# Nanobody mutations against bacterial methylenetetrahydrofolate reductase

The target is bacterial methylenetetrahydrofolate reductase: AAGMSYFITQPVYSKEKIKEVYEATKHLDIPLFIGIMPIASYNNSLFLHNEVPGIKMSEDVLNQFKAVKDDKEKTKELSLRLSKELIDTVHEYFNGLYLITPFQRIDYSLELAAYSKAITQNKEAIS

The starting nanobody, numbered sequentially along its chain: DVQLVESGGGLVQPGGSLRLSCAASESSFSKNNMAWYRQGPGEQRELVAVILSSGIPMYADSVKGRFTISRDNAKNMVYLLMSNLRPEDTAVYYCNRLQGEPWGQGTQVTVSS

In silico complex, binder last:
Amino acid sequence: AAGMSYFITQPVYSKEKIKEVYEATKHLDIPLFIGIMPIASYNNSLFLHNEVPGIKMSEDVLNQFKAVKDDKEKTKELSLRLSKELIDTVHEYFNGLYLITPFQRIDYSLELAAYSKAITQNKEAIS
Amino acid sequence: DVQLVESGGGLVQPGGSLRLSCAASESSFSKNNMAWYRQGPGEQRELVAVILSSGIPMYADSVKGRFTISRDNAKNMVYLLMSNLRPEDTAVYYCNRLQGEPWGQGTQVTVSS
Repeated sequence: AAGMSYFITQPVYSKEKIKEVYEATKHLDIPLFIGIMPIASYNNSLFLHNEVPGIKMSEDVLNQFKAVKDDKEKTKELSLRLSKELIDTVHEYFNGLYLITPFQRIDYSLELAAYSKAITQNKEAIS
Repeated sequence: DVQLVESGGGLVQPGGSLRLSCAASESSFSKNNMAWYRQGPGEQRELVAVILSSGIPMYADSVKGRFTISRDNAKNMVYLLMSNLRPEDTAVYYCNRLQGEPWGQGTQVTVSS
């Protein structure tokens, strides 16, 4: 059986970081998947920002999650909206996406997978 | 000229850990994307992990979750922390700029019971 190496990035949380990965890797002949993990809560956003090397959140993102921290429905809406914006940017530059389920919240990952598939199907239909 | 000195390899049992180090002499080290490569017996050199100048890491699927790449720009150092090592991780490990030349001597990692 053939063993193929695929590369996966640490999750990215800004359009600027997605572009940076593209510029650094666009000439490589490797299958590259961009990591996207929806932020599950305000506390999760603080942990990612403060404790995970290589991940920083903008003040705007942190403040948006802070504003909805006590409302689980609005938190999910915000998380999915921000993740979809990142997925849009990923599809501008890359063919590979790696969705990471936060804290067993498979519902987030299923919604984002459907969103990403719809983008790919629309690109094929417009050709 | 760029000089690369890899170290930290050795003989380790499966499940063990090693920390590889790479000293680089390039004066603009902090602006370079750096990588670890490995070459197993009878195999071609393959990319294992990348760390961008900004600190963003990327990993081959086979090592994700077990290996951690990091850098210290003040010391011109790149590291590879290898955990839960497996016999298939046996190789000579090299660091370099992403798609860079020349190559250092590498450091041998042997995972054997």

All structures and binding effects here are computed, not measured, and may be mistaken.

1. What does Leu52→Lys do in the nanobody's CDR2? It is predicted to weaken binding greatly, so the starting design remains the reference, the best design so far. Leu52 rests against Glu20, Val21 and Ala24 on a target helix, whereas the lysine mutant finds no reliable pose. A charged side chain probably suits this largely nonpolar patch poorly.

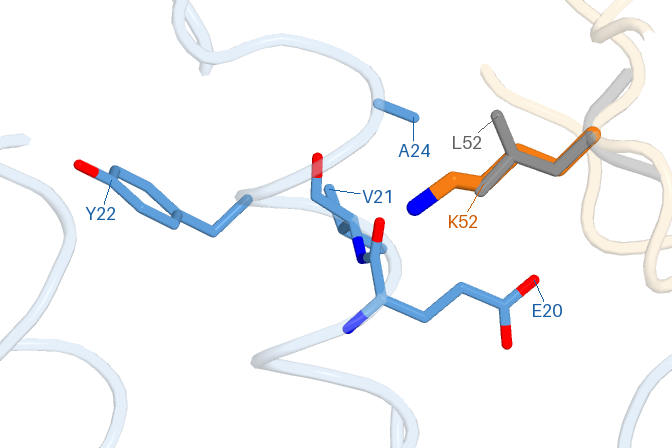
Leu52→Lys, laid onto the earlier pose near target Glu20, Val21 and Ala24, with the old side chain gray, the new one orange and target residues blue. The close-ups each come from a single predicted structure, whose polar contacts are dashed; some don't hold up in repeat predictions, and the text doesn't count them.

2. How do Tyr59→Leu in CDR2 and Gln99→Glu in CDR3 fare together? They are predicted to improve binding, and this mutant becomes the reference. Position 59 keeps its backbone hydrogen bond to Ile8 on a target strand, and position 99 still lies against target Leu28. The contacts do not explain the gain or show which mutation supplies it.

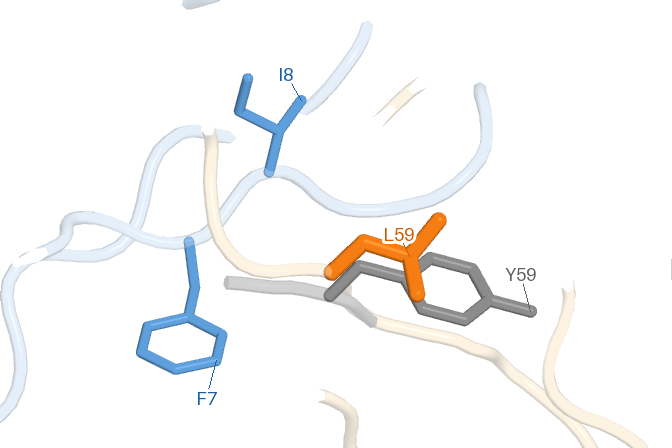
Tyr59→Leu beside target Phe7 and Ile8.

3. Does Gly55→Arg in CDR2 make a difference? Predicted binding is about the same, and the reference stands. Glycine has no steady contact, while arginine reaches target Pro53, and the nanobody's Asp61 gains a hydrogen bond to the backbone of target Tyr6. Added contacts need not bring a benefit.

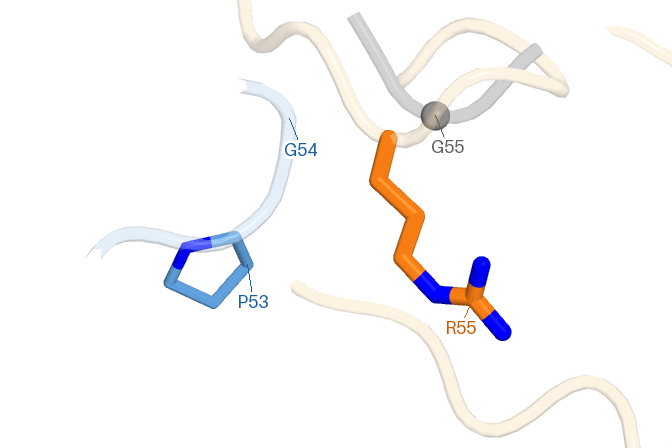
Gly55→Arg near target Pro53 and Gly54.

4. What follows from Asn33→Val in CDR1, with Leu59→Met and Leu98→Asn? The mutant is far less likely to bind, by the model, and is dropped. Position 33 still only grazes target Ala24, and Met59 keeps the backbone bond. In CDR3, however, both Asn98 and Glu99 lose hold of target Leu28. Replacing a nonpolar partner of that leucine with a polar one is a plausible cause, though it is not tested alone.

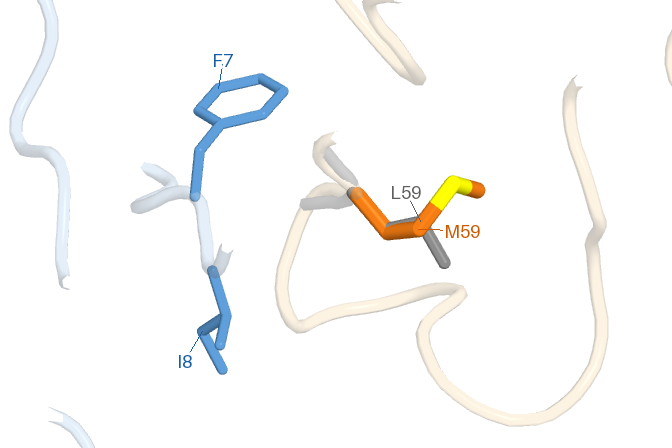
Leu59→Met beside target Phe7 and Ile8.

5. What about Asn33→Thr, Leu52→Phe and Leu98→Val? Together they are predicted to impair binding severely, and none is kept. The reference's leucines cover target Val21, Ala24 and Leu28, but the mutant has no dependable pose, so its contacts cannot separate the three mutations.

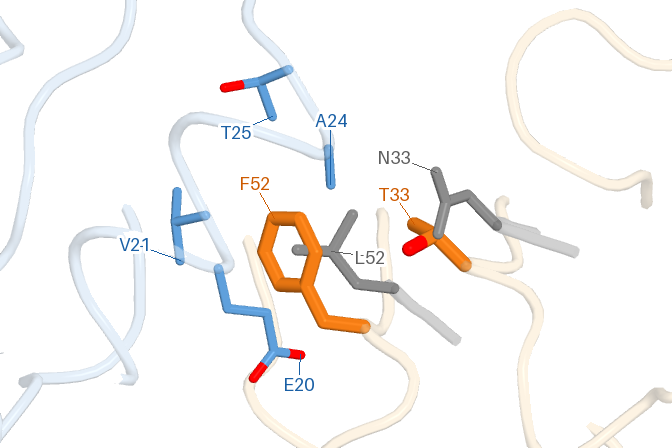
Leu52→Phe and Asn33→Thr with target Glu20, Val21, Ala24 and Thr25.

6. What does Leu52→Phe do alone? It is predicted to weaken binding sharply and is discarded. Leucine's fit against target Val21 and Ala24 again gives way to an uncertain pose, so this mutation could by itself account for the previous result. Being nonpolar is apparently not enough: a rigid ring may fit the helix less well than a branched chain.

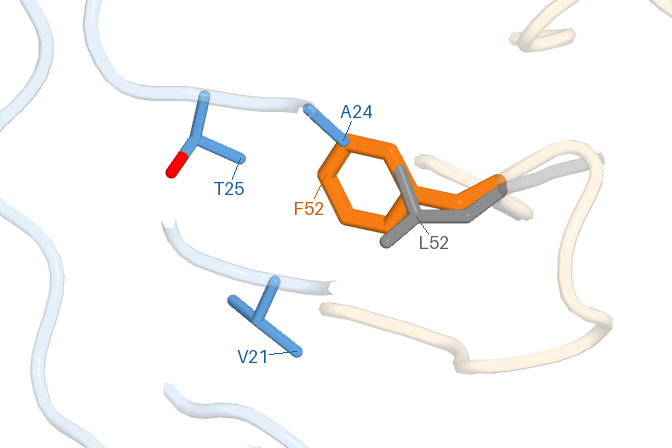
Leu52→Phe, laid onto the earlier pose near target Val21, Ala24 and Thr25.

7. How does Pro57→Leu in CDR2 turn out? The mutant is more likely to bind, by the model, and becomes the reference. Leucine keeps proline's packing and backbone pairing with target Gln10, and its backbone makes a further hydrogen bond to that residue. The nanobody's Leu52 also regains contact with target Glu20. Removing proline frees a backbone NH, which may explain the added bond.

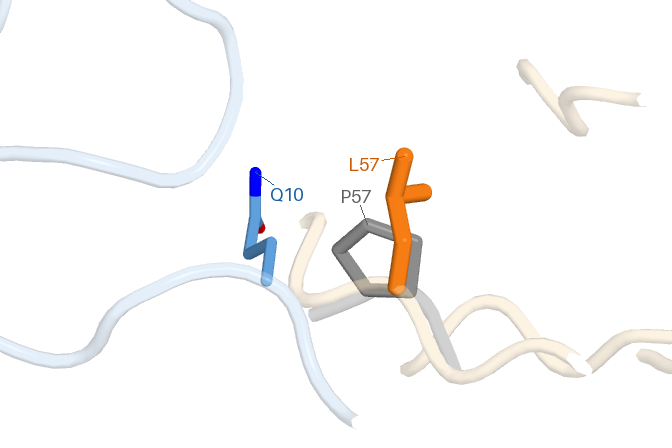
Pro57→Leu beside target Gln10.

8. What happens with Ser54→Asp and Leu59→Pro, both in CDR2? A large weakening of binding is predicted, so the reference is unchanged. Ser54 hydrogen-bonds to target Glu20; aspartate instead forms a salt bridge with target Lys17, but brings its negative charge close to Glu20. Pro59 retains the backbone bond to Ile8, while the nanobody's Leu52, Ile56 and Lys64 lose contact with target Glu20, Val21 and Tyr98, respectively. Charge repulsion, backbone strain from proline, or both could be responsible.

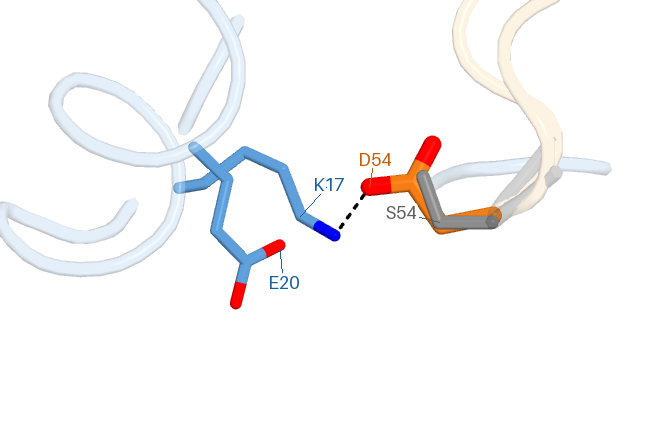
Ser54→Asp near target Lys17 and Glu20.

9. Does Leu59→Phe matter? It leaves predicted binding essentially level and is not adopted. The backbone bond to target Ile8 persists, although the nanobody's Leu57 loses its extra bond to Gln10. Position 59 seems to accept either nonpolar shape, perhaps because it binds through its backbone.

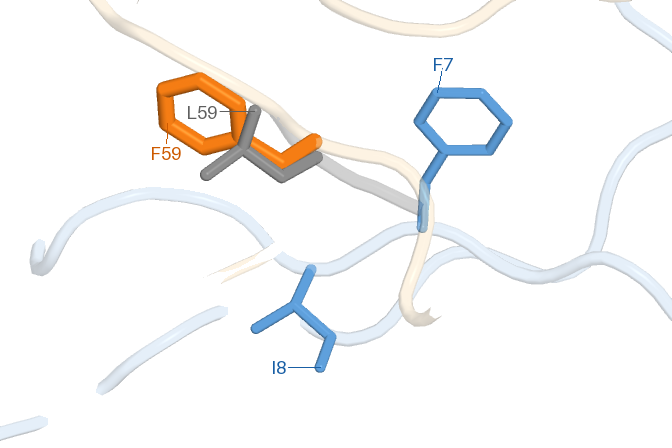
Leu59→Phe beside target Phe7 and Ile8.

10. What comes of Leu52→Trp, Ser54→Tyr and Met58→Ser in CDR2? The mutant is much less likely to bind, by the model, and is set aside. The nanobody docks differently. Trp52 leaves the helix for a patch including target Gln10, Pro11 and Met37, and Tyr54 trades Glu20 for a site around target Ile8 and Thr9. Met58 had nestled against target Thr9, Thr25 and Leu32, whereas serine hydrogen-bonds to Gln10. Adding two bulky rings while removing a nonpolar anchor probably spoils the original fit.

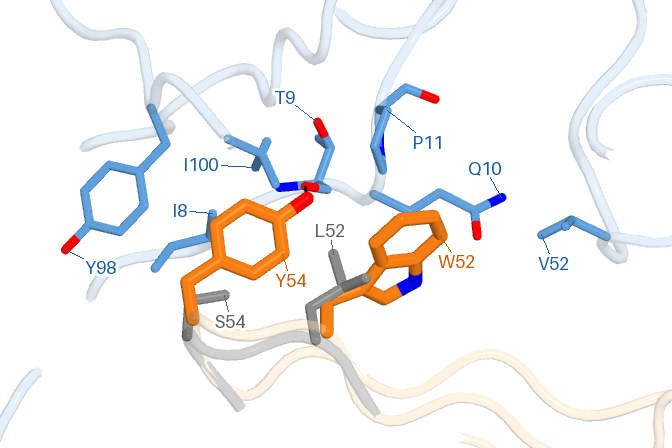
Leu52→Trp and Ser54→Tyr, with the old binder laid onto the new pose, near target Ile8, Thr9, Gln10, Pro11 and Tyr98.

11. How do Ser54→Arg, Leu59→Asn and Glu99→Tyr combine? They are predicted to impair binding greatly, and the reference holds. Arg54 lies against target Glu20 without serine's hydrogen bond or a salt bridge, and Asn59 keeps the backbone pairing. Tyr99 adds contact with target His27 and a hydrogen bond to the backbone of Leu28. The lost serine bond or a polar residue at 59 may outweigh these additions.

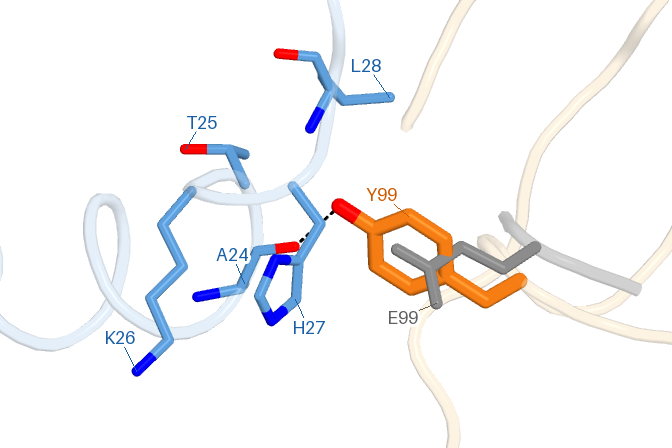
Glu99→Tyr near target Ala24, His27 and Leu28.

12. What is the effect of Gly55→Arg, Leu57→Ala and Leu59→Met? The set is predicted to strengthen binding and becomes the reference. Arg55 settles against target Pro53, which glycine only brushed. Ala57 gives up packing on target Gln10 but keeps both hydrogen bonds, and Met59 stays paired with Ile8. This suggests that position 57 needs no large side chain. No single mutation can be credited, and Arg55 alone made little difference earlier.

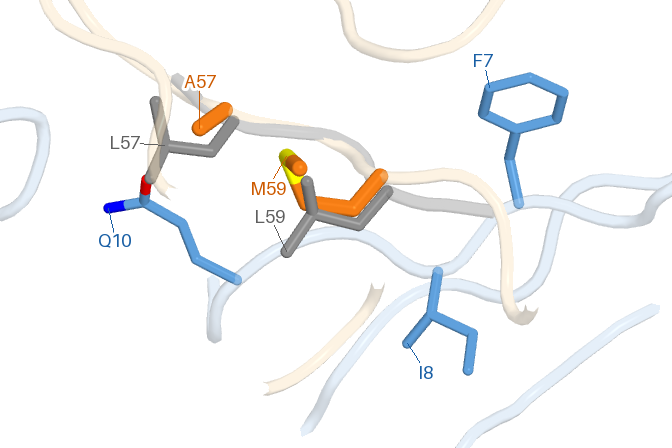
Leu57→Ala and Leu59→Met with target Phe7, Ile8 and Gln10.

13. Where do Met59→Gln, Leu98→Trp and Glu99→Asp lead? Binding is predicted to weaken substantially, so none is carried forward. Gln59 keeps the backbone bond. Trp98 spreads from target Leu28 onto Thr25 and Ile30, the shorter Asp99 hardly reaches Leu28, and the nanobody's Met58 loses target Leu32. The large ring may disturb Met58, which shares Thr25 with it, though the other mutations could contribute.

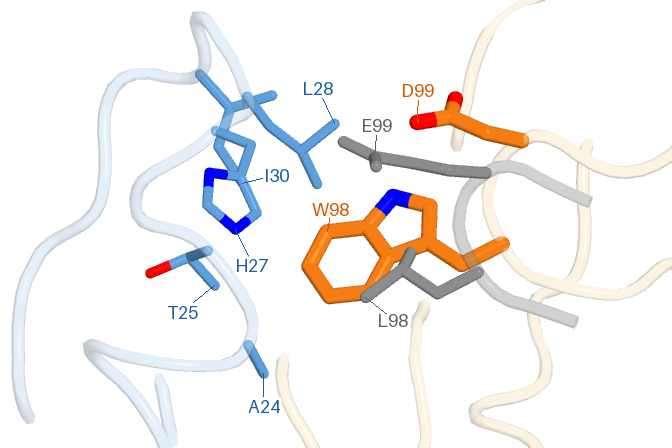
Leu98→Trp and Glu99→Asp near target Thr25, Leu28 and Ile30.

14. What do Ser53→Asp, Arg55→Ile and Glu99→Ser do? This mutant is less likely to bind, by the model, and is not kept. The nanobody's Asp53 loses serine's faint contact with target Glu20, perhaps through repulsion. Ile55 touches target Pro53 and Gly54, but Ser99 scarcely meets Leu28. As with aspartate, a short side chain at 99 may leave that leucine less well covered.

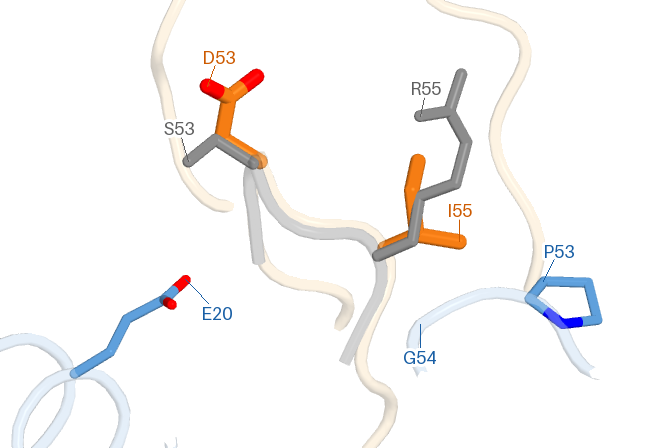
Arg55→Ile and Ser53→Asp near target Glu20, Pro53 and Gly54.

15. How does the model rate Ala57→Gly with Leu98→Val? The pair is predicted to impair binding, leaving the reference in place. Gly57 keeps both bonds to target Gln10, and Val98 still meets Leu28, so the contacts offer no clear explanation. Glycine's flexibility or valine's shorter reach might carry a cost.

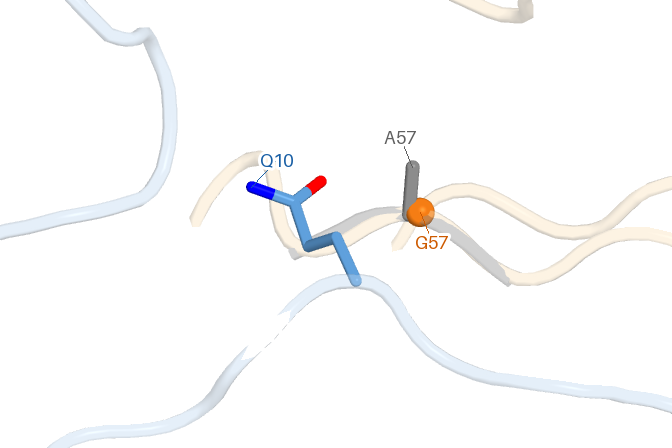
Ala57→Gly beside target Gln10.

16. What results from Asn33→Leu, Leu52→Phe and Arg55→Glu? The mutant is far less likely to bind, by the model, and is dropped. Leu33 makes fuller contact with target Ala24, and Glu55 stays on Pro53. Phe52 here reaches the same helix residues as leucine, but the nanobody's Ile56 loses target Val21. Given its effect alone, phenylalanine is the likeliest cause.

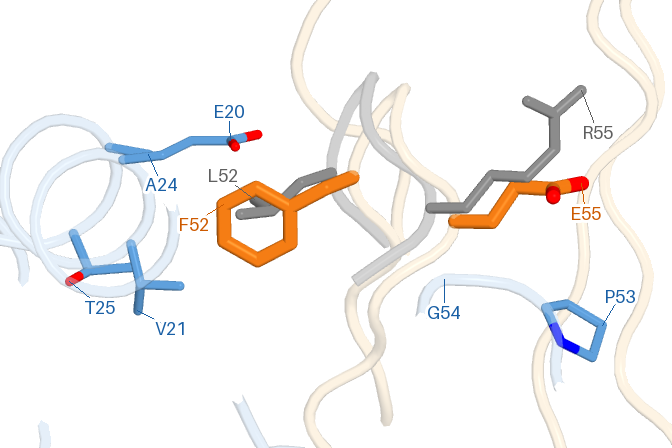
Leu52→Phe and Arg55→Glu near target Glu20, Val21, Ala24 and Pro53.

The best design overall is mutant 12, which differs from the start by Gly55→Arg, Pro57→Ala, Tyr59→Met and Gln99→Glu. It has a confidently modelled interface and is predicted to bind far better than the starting nanobody.

Its sequence is: DVQLVESGGGLVQPGGSLRLSCAASESSFSKNNMAWYRQGPGEQRELVAVILSSRIAMMADSVKGRFTISRDNAKNMVYLLMSNLRPEDTAVYYCNRLEGEPWGQGTQVTVSS

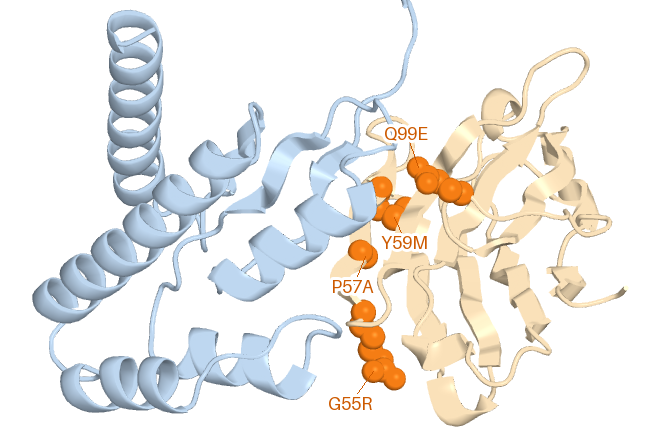
The whole final complex, with the target pale blue, the nanobody pale orange and the side chains that differ from the start as orange spheres.

For this target, the predictions favor a nanobody whose residues 57, 59 and 61 pair through their backbones with target Gln10, Ile8 and Tyr6, while framework Leu47 and Ala60 cover Phe7. Alanine or leucine suits position 57 better than proline, and methionine, leucine or phenylalanine suits 59.

On the target's helix side, the favored designs keep Leu52 against Val21 and Ala24, Ile56 against Lys17 and Val21, and Met58 against Thr25 and nearby Leu32. The small, neutral Ser54 supplies a hydrogen bond to Glu20. Leu98 and the long side chain of Glu99 cover target Leu28, and Arg55 is accommodated beside target Pro53.

The clearest things to avoid are lysine and phenylalanine at 52. On weaker evidence from combined mutations, the predictions also disfavor acidic residues near target Glu20, bulky residues at 54, serine at 58, glycine at 57, proline or polar amides at 59, replacements for Leu98 and short side chains at 99.